The target is a Halobacterial output domain-containing protein.

Target sequence: MDEELDPGLRAAAVTHVLRAIHTDRQDAEVVDAAPVDEGYLVGVKAAPRGYISTAKYALVTLDDGGTVVDSESCTGQALRAAIAEESEEEP

Starting antibody Fv, with the heavy chain (HC) and light chain (LC) each numbered sequentially: VH: DVKLVESGGGLVKLGGSLKLSCAASGFTKTFGRMSWVRQTPEKRLELVATIGRLGLISYHPDTMKGRFTISRDNAKNTLYLQMSSLKSEDTALYYCAREESPVHRAIEYWGQGTTLTVSS VL: DVVMTQTPLSLPVSLGDPASISCRSSQSVVSRSGKTELHWYLQKPGQSPKLLIYKVSNRASGVPDKFSGSGSGTDFTLKISRVEAEDQGVYFCSQSLQIPPTFGGGTKLEIK

Predicted complex (target, then binder):
């Protein structure tokens, strides 16, 4: 996302994913996000340190207060498609 | 116009199986958690199953575990419920349900429902 | 599971009178961010349920302002300021904070 998600919201999404994959050391980052009604759809990429080629992705839904209301592990392609769908502007 | 249409209900014997379908149309986006909610003859509403927008994570209450499986095909905008080992208490009107927003978990869209009757 | 208890189960009301329906949850339905996931649905005779009020007090699209919701913690109320024939049906409260989402037993509102 060219526009940056609030740092607290980014941290909430990353923390949720890191807890879900149970790794001690982590390269995890928000790679995309889109606003949705009353919240955000956030794409997170994570891999154990030293294993970048095995990155995993999760689509995390946050409310506007930073609470995780849903998450699904997914492929990078599925994540990009979901975020793009929410980011579409009217023609 | 947004529309959810359930099908596949009918009369089934105890221990039988049946698959319900829900066709979604009029949605411009594939987002949203979808669910099956049933209404018993006593008019109580119960969650039967819920599934995430990507179809990868699902939940079934304990009373349905092992007997019911929810799935979705986002390319066809279709939600499914595979039911097996049917019991008399499964007799109900089964609604397809979808949330409007990925964030708030109120069910904005309900279908008309399809009736399952389990007979001895 | 969070048990949702509605009272009364049957609510006969004279045309034009106010009505009040109570819903109690067995656990808090307030999220860590302070959002309360308590909703009201109306099922008119022969119809599917329809969303009436979401997150305690927000009216769904097209819902007239005679419907209002209030409450906090575990105790919630739906009020109808002036009951008309089209308001007849079964009202359900529901929580969606804890999985599974659960519904109250319903309150049947009838014009007497």
């Amino acid at each position: 996302m060219d526009e940056e998600l609030d740092p607290g919201l980014r941290a909430a999404a990353v923390t949720h994913v890191l807890r879900a994959i149970h790794t001690d050391r982590q390269d995890a980052e928000v790679v995309d996000a889109a606003p949705v009604d009353e919240g955000y759809l956030v794409g997170v990429k994570a891999a154990p340190r030293g294993y970048i080629s095995t990155a995993k992705y999760a689509l995390v839904t946050l409310d506007d207060g930073g609470t995780v209301v849903d998450s699904e592990s997914c492929t990078g392609q599925a994540l990009r498609a979901a975020i793009a769908e929410e980011s579409e502007e009217e023609p | 116009d947004v529309k959810l249409v359930e099908s596949g209900g009918g009369l089934v014997k105890l221990g039988g199986s049946l698959k319900l379908s829900c066709a979604a149309s009029g949605f411009t986006k594939t987002f949203g958690r979808m669910s099956w909610v049933r209404q018993t003859p006593e008019k109580r509403l119960e969650l039967v199953a819920t599934i995430g927008r990507l179809g990868l994570i699902s939940y079934h209450p304990d009373t349905m575990k092992g007997r019911f499986t929810i799935s979705r095909d986002n390319a066809k905008n279709t939600l499914y419920l595979q039911m097996s080992s049917l019991k008399s208490e499964d007799t109900a009107l089964y609604y397809c349900a979808r949330e409007e927003s990925p964030v708030h978990r109120a069910i904005e869209y309900w279908g008309q429902g399809t009736t399952l009757t389990v007979s001895s | 599971d969070v048990v949702m208890t509605q009272t009364p189960l049957s609510l006969p009301v004279s045309l034009g009178d106010p009505a009040s329906i109570s819903c109690r949850s067995s656990q808090s339905v307030v999220s860590r961010s302070g959002k309360t996931e308590l909703h009201w649905y109306l099922q008119k005779p022969g119809q599917s349920p329809k969303l009436l009020i979401y997150k305690v007090s927000n009216r769904a699209s097209g819902v007239p302002d005679k419907f209002s919701g209030s409450g906090s913690g575990t105790d919630f109320t739906l009020k109808i300021s002036r009951v008309e024939a089209e308001d007849q049906g079964v009202y359900f409260c529901s929580q969606s904070l804890q999985i599974p989402p659960t519904f109250g037993g319903g309150t049947k509102l009838e014009i007497k």

All structures and binding effects described here are computed, and none has been measured.

## Mutant 1: CDR-L1

LC S33->Y is predicted to bind worse than the starting design, which remains the current lead. The serine hydrogen-bonds to target D63 and T67 and rests against G65. The mutant cannot be placed reliably on the target, perhaps because an aromatic ring is too large for this close approach.

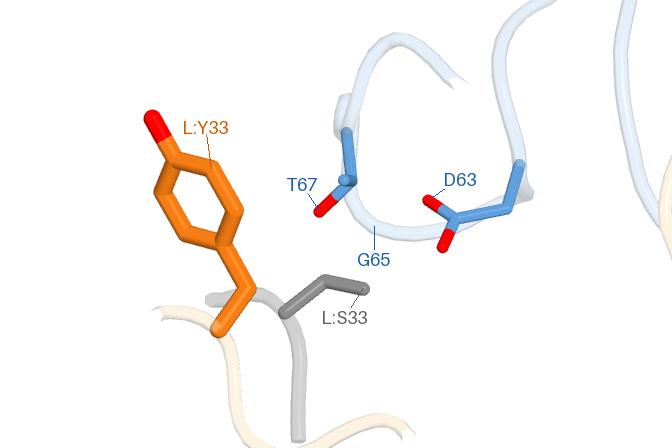
LC S33->Y beside target D63, G65 and T67, with the old side chain gray, the new one orange and the target blue. Dashes in these pictures mark polar contacts in a single prediction; a bond that most other predictions lack is treated as absent in the text.

## Mutant 2: CDR-L1

LC R32->P is expected to enhance affinity and is carried forward. The arginine only grazes target T67, whereas proline packs against it. The compact ring may also stiffen the loop beside the hydrogen-bonding LC S33.

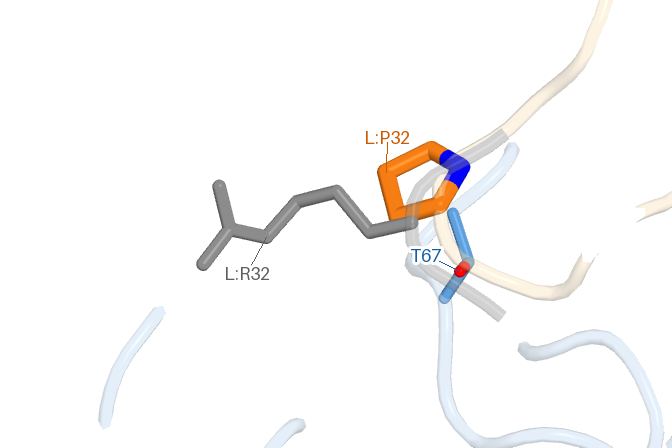
LC R32->P with target T67.

## Mutant 3: Several loops

Together, HC T28->A, G52->Y, R105->L and LC K35->Y are predicted to bind far worse and are dropped. In the current lead, HC R105 hydrogen-bonds to the backbone of target V69, and LC K35 forms a salt bridge with target D64. HC T28 and G52 make only marginal contact. Removing positive charges that face an acidic target is a plausible cost, but the mutant has no dependable pose and no mutation can be singled out.

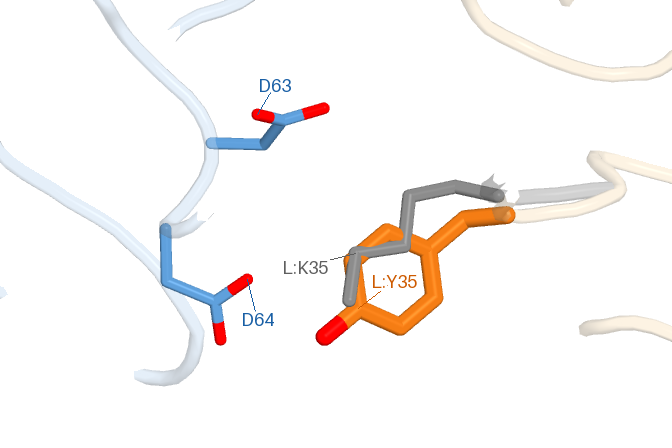
LC K35->Y laid onto the earlier design's pose, near target D63 and D64.

## Mutant 4: CDR-H1

HC T28->K leaves predicted affinity about the same and is not kept. Threonine brushes target E85 and E89, and lysine finds no steady partner despite those acids. Elsewhere, HC F31 loses its packing on target A81 and A82, and LC S33 loses a hydrogen bond to the target T67 backbone, without evident cost.

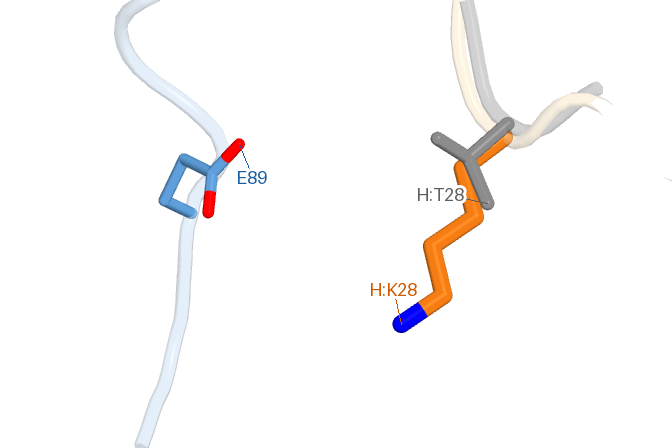
HC T28->K with target E89.

## Mutant 5: CDR-H1

HC R33->Y is expected to reduce affinity sharply, so the current lead stands. Arginine packs against target D70 and forms a salt bridge with it. Tyrosine cannot supply that charge, which may be why no convincing pose emerges.

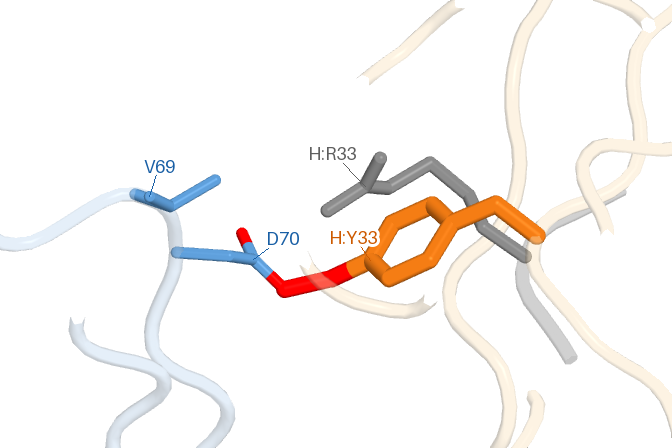
HC R33->Y near target V69 and D70.

## Mutant 6: Both chains

The combination of HC F31->Y, HC R53->Y, LC S33->H and LC Y54->K is predicted to bind much worse and is discarded. HC F31 had packed on the target helix at A81, A82 and E85. HC R53, in CDR-H2, had lain against target L41 and L59 and paired with E86. The hydrogen-bonding LC S33 is again enlarged, while LC Y54, in the framework, had hardly reached target E38. With the pose uncertain, the loss cannot be divided among them.

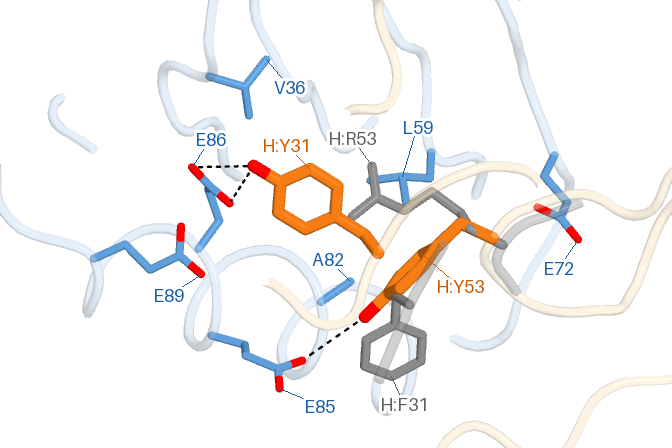
HC R53->Y and F31->Y among target V36, L59, E72, A82, E85, E86 and E89.

## Mutant 7: CDR-L1

With LC K35->R, the antibody is predicted to bind better, and this mutant becomes the current lead. The salt bridge moves from target D64 to D63, against which the arginine also packs. Its longer reach and broad guanidinium group probably suit that aspartate.

The gain comes despite the loss of the HC R53 salt bridge to target E86 and of hydrogen bonds from HC R105 and LC S33 to the target backbone. HC R105 now packs on target V69 instead.

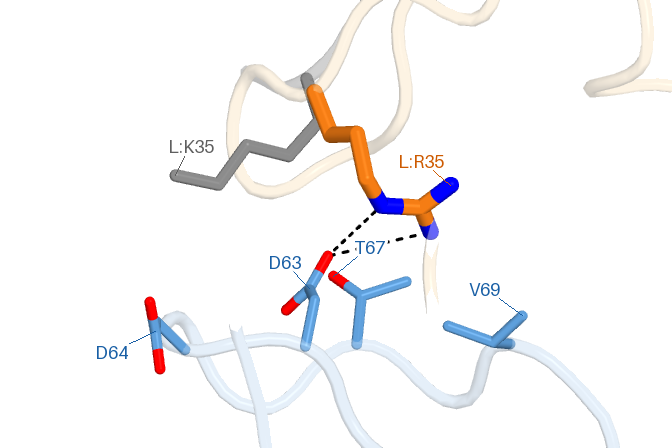
LC K35->R with target D63, D64, T67 and V69.

## Mutant 8: CDR-H1

HC R33->S is expected to reduce affinity greatly and is rejected. Serine scarcely reaches target D70, and the salt bridge is gone. Since both a large and a small neutral residue fare badly here, the positive charge is probably what matters.

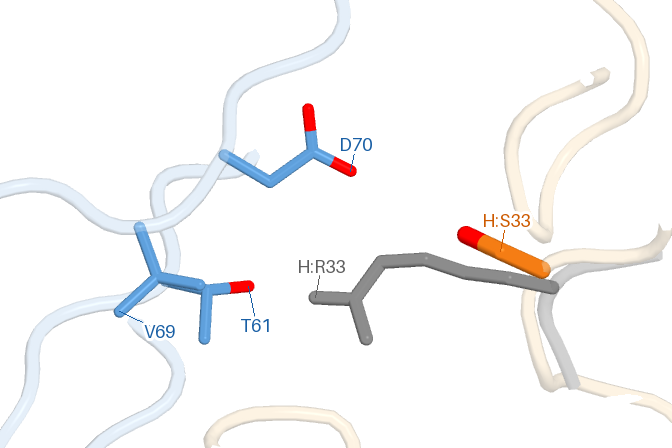
HC R33->S near target T61, V69 and D70.

## Mutant 9: CDR-H3

For HC H104->K the prediction is worse binding, and histidine stays. It hydrogen-bonds to target E38 in the current lead, while lysine makes no lasting contact. HC R105 regains its hydrogen bond to the target V69 backbone, but LC P32 comes off target T67. The position of the donor seems to count for more than added charge.

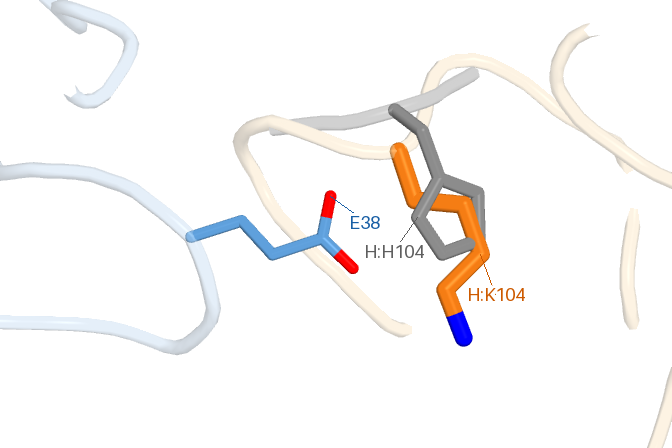
HC H104->K with target E38.

## Mutant 10: CDR-H2

HC L54->D is predicted to bind far worse and is not adopted. Leucine packs on target L59, E72 and C74, and its backbone hydrogen-bonds to E72. The mutant has no reliable pose. Aspartate would put a negative charge against nonpolar surface and beside a glutamate, and both are likely to be costly.

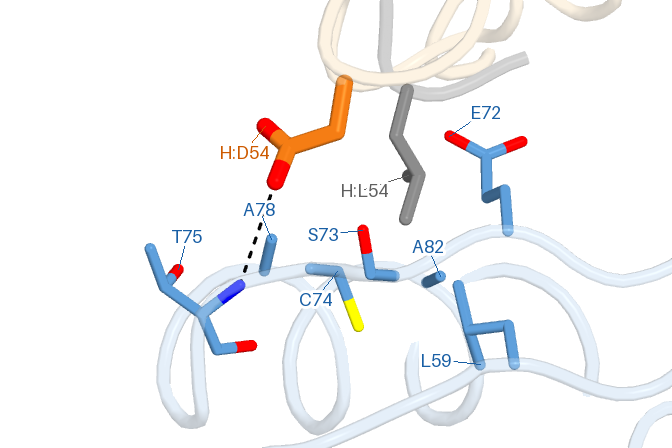
HC L54->D among target L59, E72, S73, C74, T75, A78 and A82.

## Mutant 11: Heavy chain

HC T30->R, L56->F, S58->A and E108->T together are expected to enhance affinity, and all four enter the current lead. In CDR-H1, HC R30 turns the threonine's hydrogen bond with target E85 into a salt bridge and keeps the backbone bond. In CDR-H2, HC F56 extends the leucine's packing on target E72 and C74 to S73, T75 and A78. HC L54 also gains contact with target A78.

HC positions 58 and 108 have no steady target contact before or after. The new charge pair and wider packing are the likeliest contributors, though neither is tested alone.

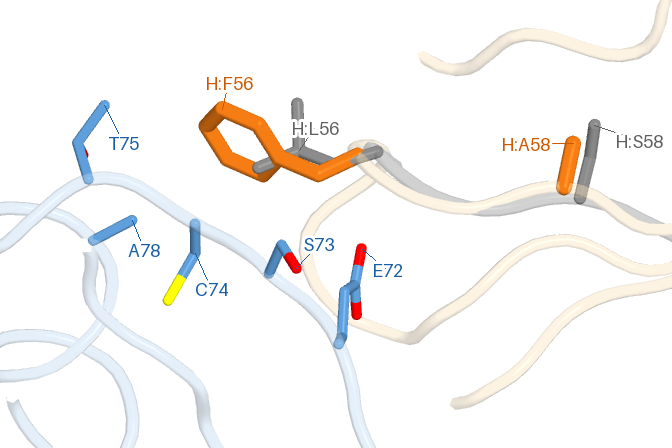
HC L56->F and S58->A with target E72, S73, C74, T75 and A78.

## Mutant 12: Several loops

Combining HC R53->Q, L54->R, P102->Y and LC K55->N is expected to reduce affinity severely, and none is kept. HC R53 had packed on target L59 and hydrogen-bonded to T61, beside the nonpolar contacts of HC L54. In CDR-H3, HC P102 had rested on target V36, and in CDR-L2, LC K55 had paired with target E38. No trustworthy pose remains, and any of these changes could be responsible.

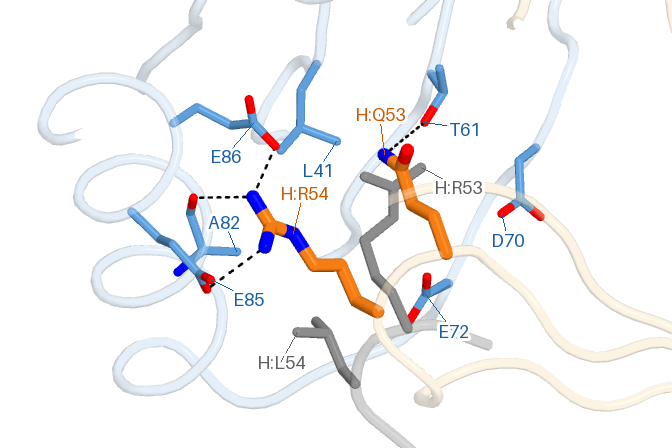
HC L54->R and R53->Q among target L41, T61, D70, E72, A82, E85 and E86.

## Mutant 13: CDR-H2

HC I57->S makes little difference to predicted affinity, so isoleucine is retained. Both residues pack on target E72 and hydrogen-bond to it through their backbone, suggesting that the main chain does most of the work. HC R105 shifts its packing from target V69 to D70.

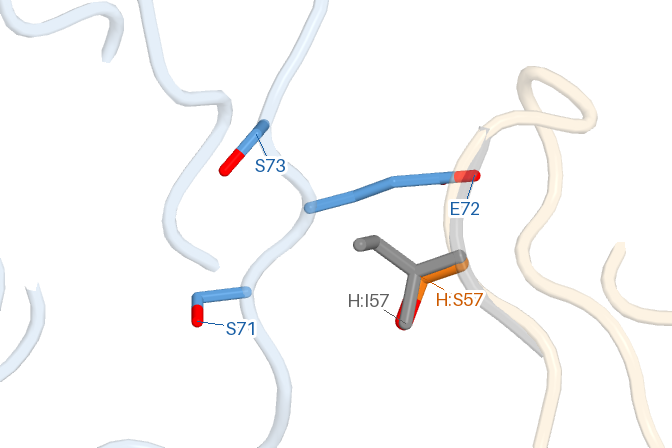
HC I57->S beside target S71, E72 and S73.

## Mutant 14: CDR-H2

HC G52->S is predicted to bind about as well as the current lead and is set aside. Serine packs on and hydrogen-bonds to target E72, which glycine only skims, and HC L54 gains contact with target A82. However, HC F56 loses its packing on target E72 and T75, and HC I57 loses its backbone bond to E72. The gains and losses may cancel.

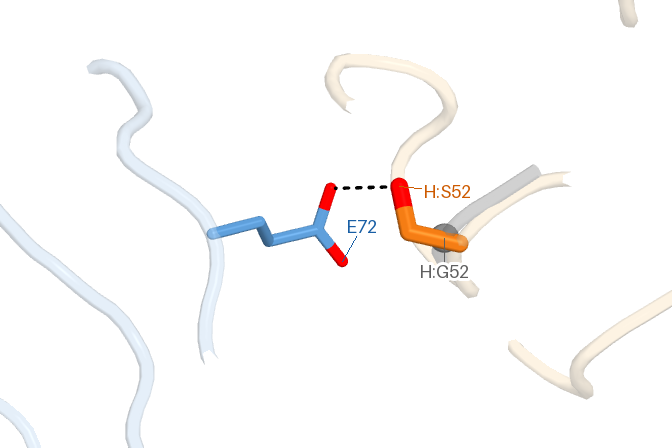
HC G52->S with target E72.

## Mutant 15: CDR-H1

HC T28->K, now made in the newer lead, again has no clear effect on predicted affinity and is left out. Neither residue holds a steady target contact, so this position appears to lie outside the working interface.

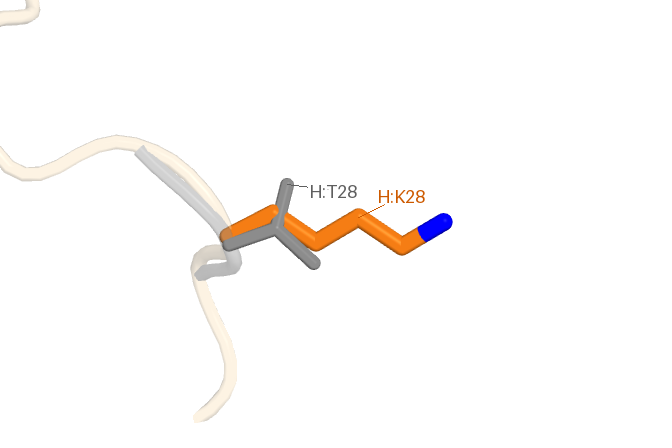
HC T28->K, with no target residue close enough to be drawn.

## Mutant 16: Both chains

A mutant carrying HC L54->V, HC R105->T, LC P32->V and LC S33->R is predicted to bind far worse, leaving the current lead unchanged. HC V54 keeps most of the leucine's contacts but not target L59, which HC R53 also loses. HC T105 gives up the arginine's packing on target V69 and its salt bridge with D70. LC V32 loses its hold on target T67, and LC R33 packs there without the serine's hydrogen bonds. These losses probably add up, but their shares are unknown.

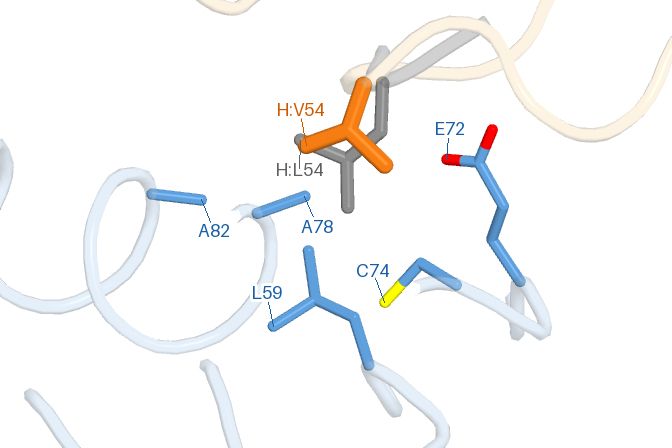
HC L54->V among target L59, E72, C74, A78 and A82.

## Mutant 17: CDR-H3

With HC S101->N, expected affinity is essentially unchanged, and serine stays. Asparagine hydrogen-bonds to target D37, where serine had no steady contact, but HC R105 loses its salt bridge with target D70. One may offset the other.

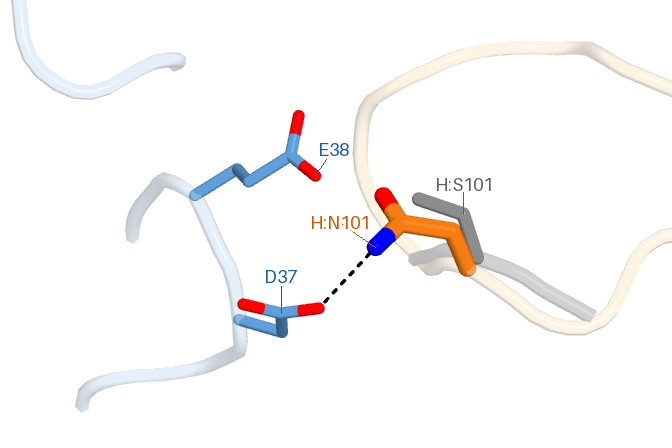
HC S101->N near target D37 and E38.

## Final design and what the target favors

The best design is mutant 11, which carries LC R32->P and K35->R together with HC T30->R, L56->F, S58->A and E108->T. It is predicted to bind far better than the start, with moderate confidence in the modelled interface.

Final sequence: VH: DVKLVESGGGLVKLGGSLKLSCAASGFTKRFGRMSWVRQTPEKRLELVATIGRLGFIAYHPDTMKGRFTISRDNAKNTLYLQMSSLKSEDTALYYCAREESPVHRAITYWGQGTTLTVSS VL: DVVMTQTPLSLPVSLGDPASISCRSSQSVVSPSGRTELHWYLQKPGQSPKLLIYKVSNRASGVPDKFSGSGSGTDFTLKISRVEAEDQGVYFCSQSLQIPPTFGGGTKLEIK

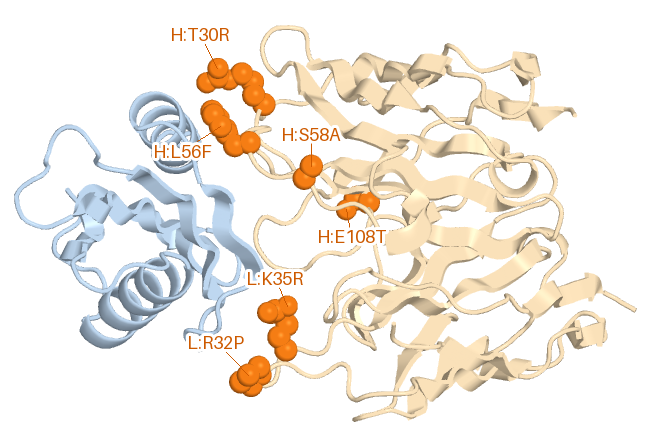
The final complex, with the target pale blue, the binder pale orange and side chains that differ from the start as orange spheres.

The predictions favor positive charges that reach specific target acids. The best supported are HC R33 at target D70 and LC R35 at target D63. HC R105 also pairs with target D70, HC R30 with E85, HC K29 with E86 and LC K55 with E38. Lysine without a steady partner adds nothing at HC 28 and is unfavorable in place of HC H104.

They also favor nonpolar packing around target L59, C74 and A78, supplied by HC L54 and F56, while the CDR-H2 backbone hydrogen-bonds to target E72. HC F31 covers the target helix at A81 and A82, and HC P102 rests on target V36. At the target's G65 and T67 loop, compact residues are preferred: proline at LC 32 and a hydrogen-bonding serine at LC 33.

The changes the predictions most clearly warn against are removing the charge at HC 33, placing an acid at HC 54 and adding bulk at LC 33. Extra hydrogen bonds from HC 52 or 101 bring no predicted gain when other contacts give way.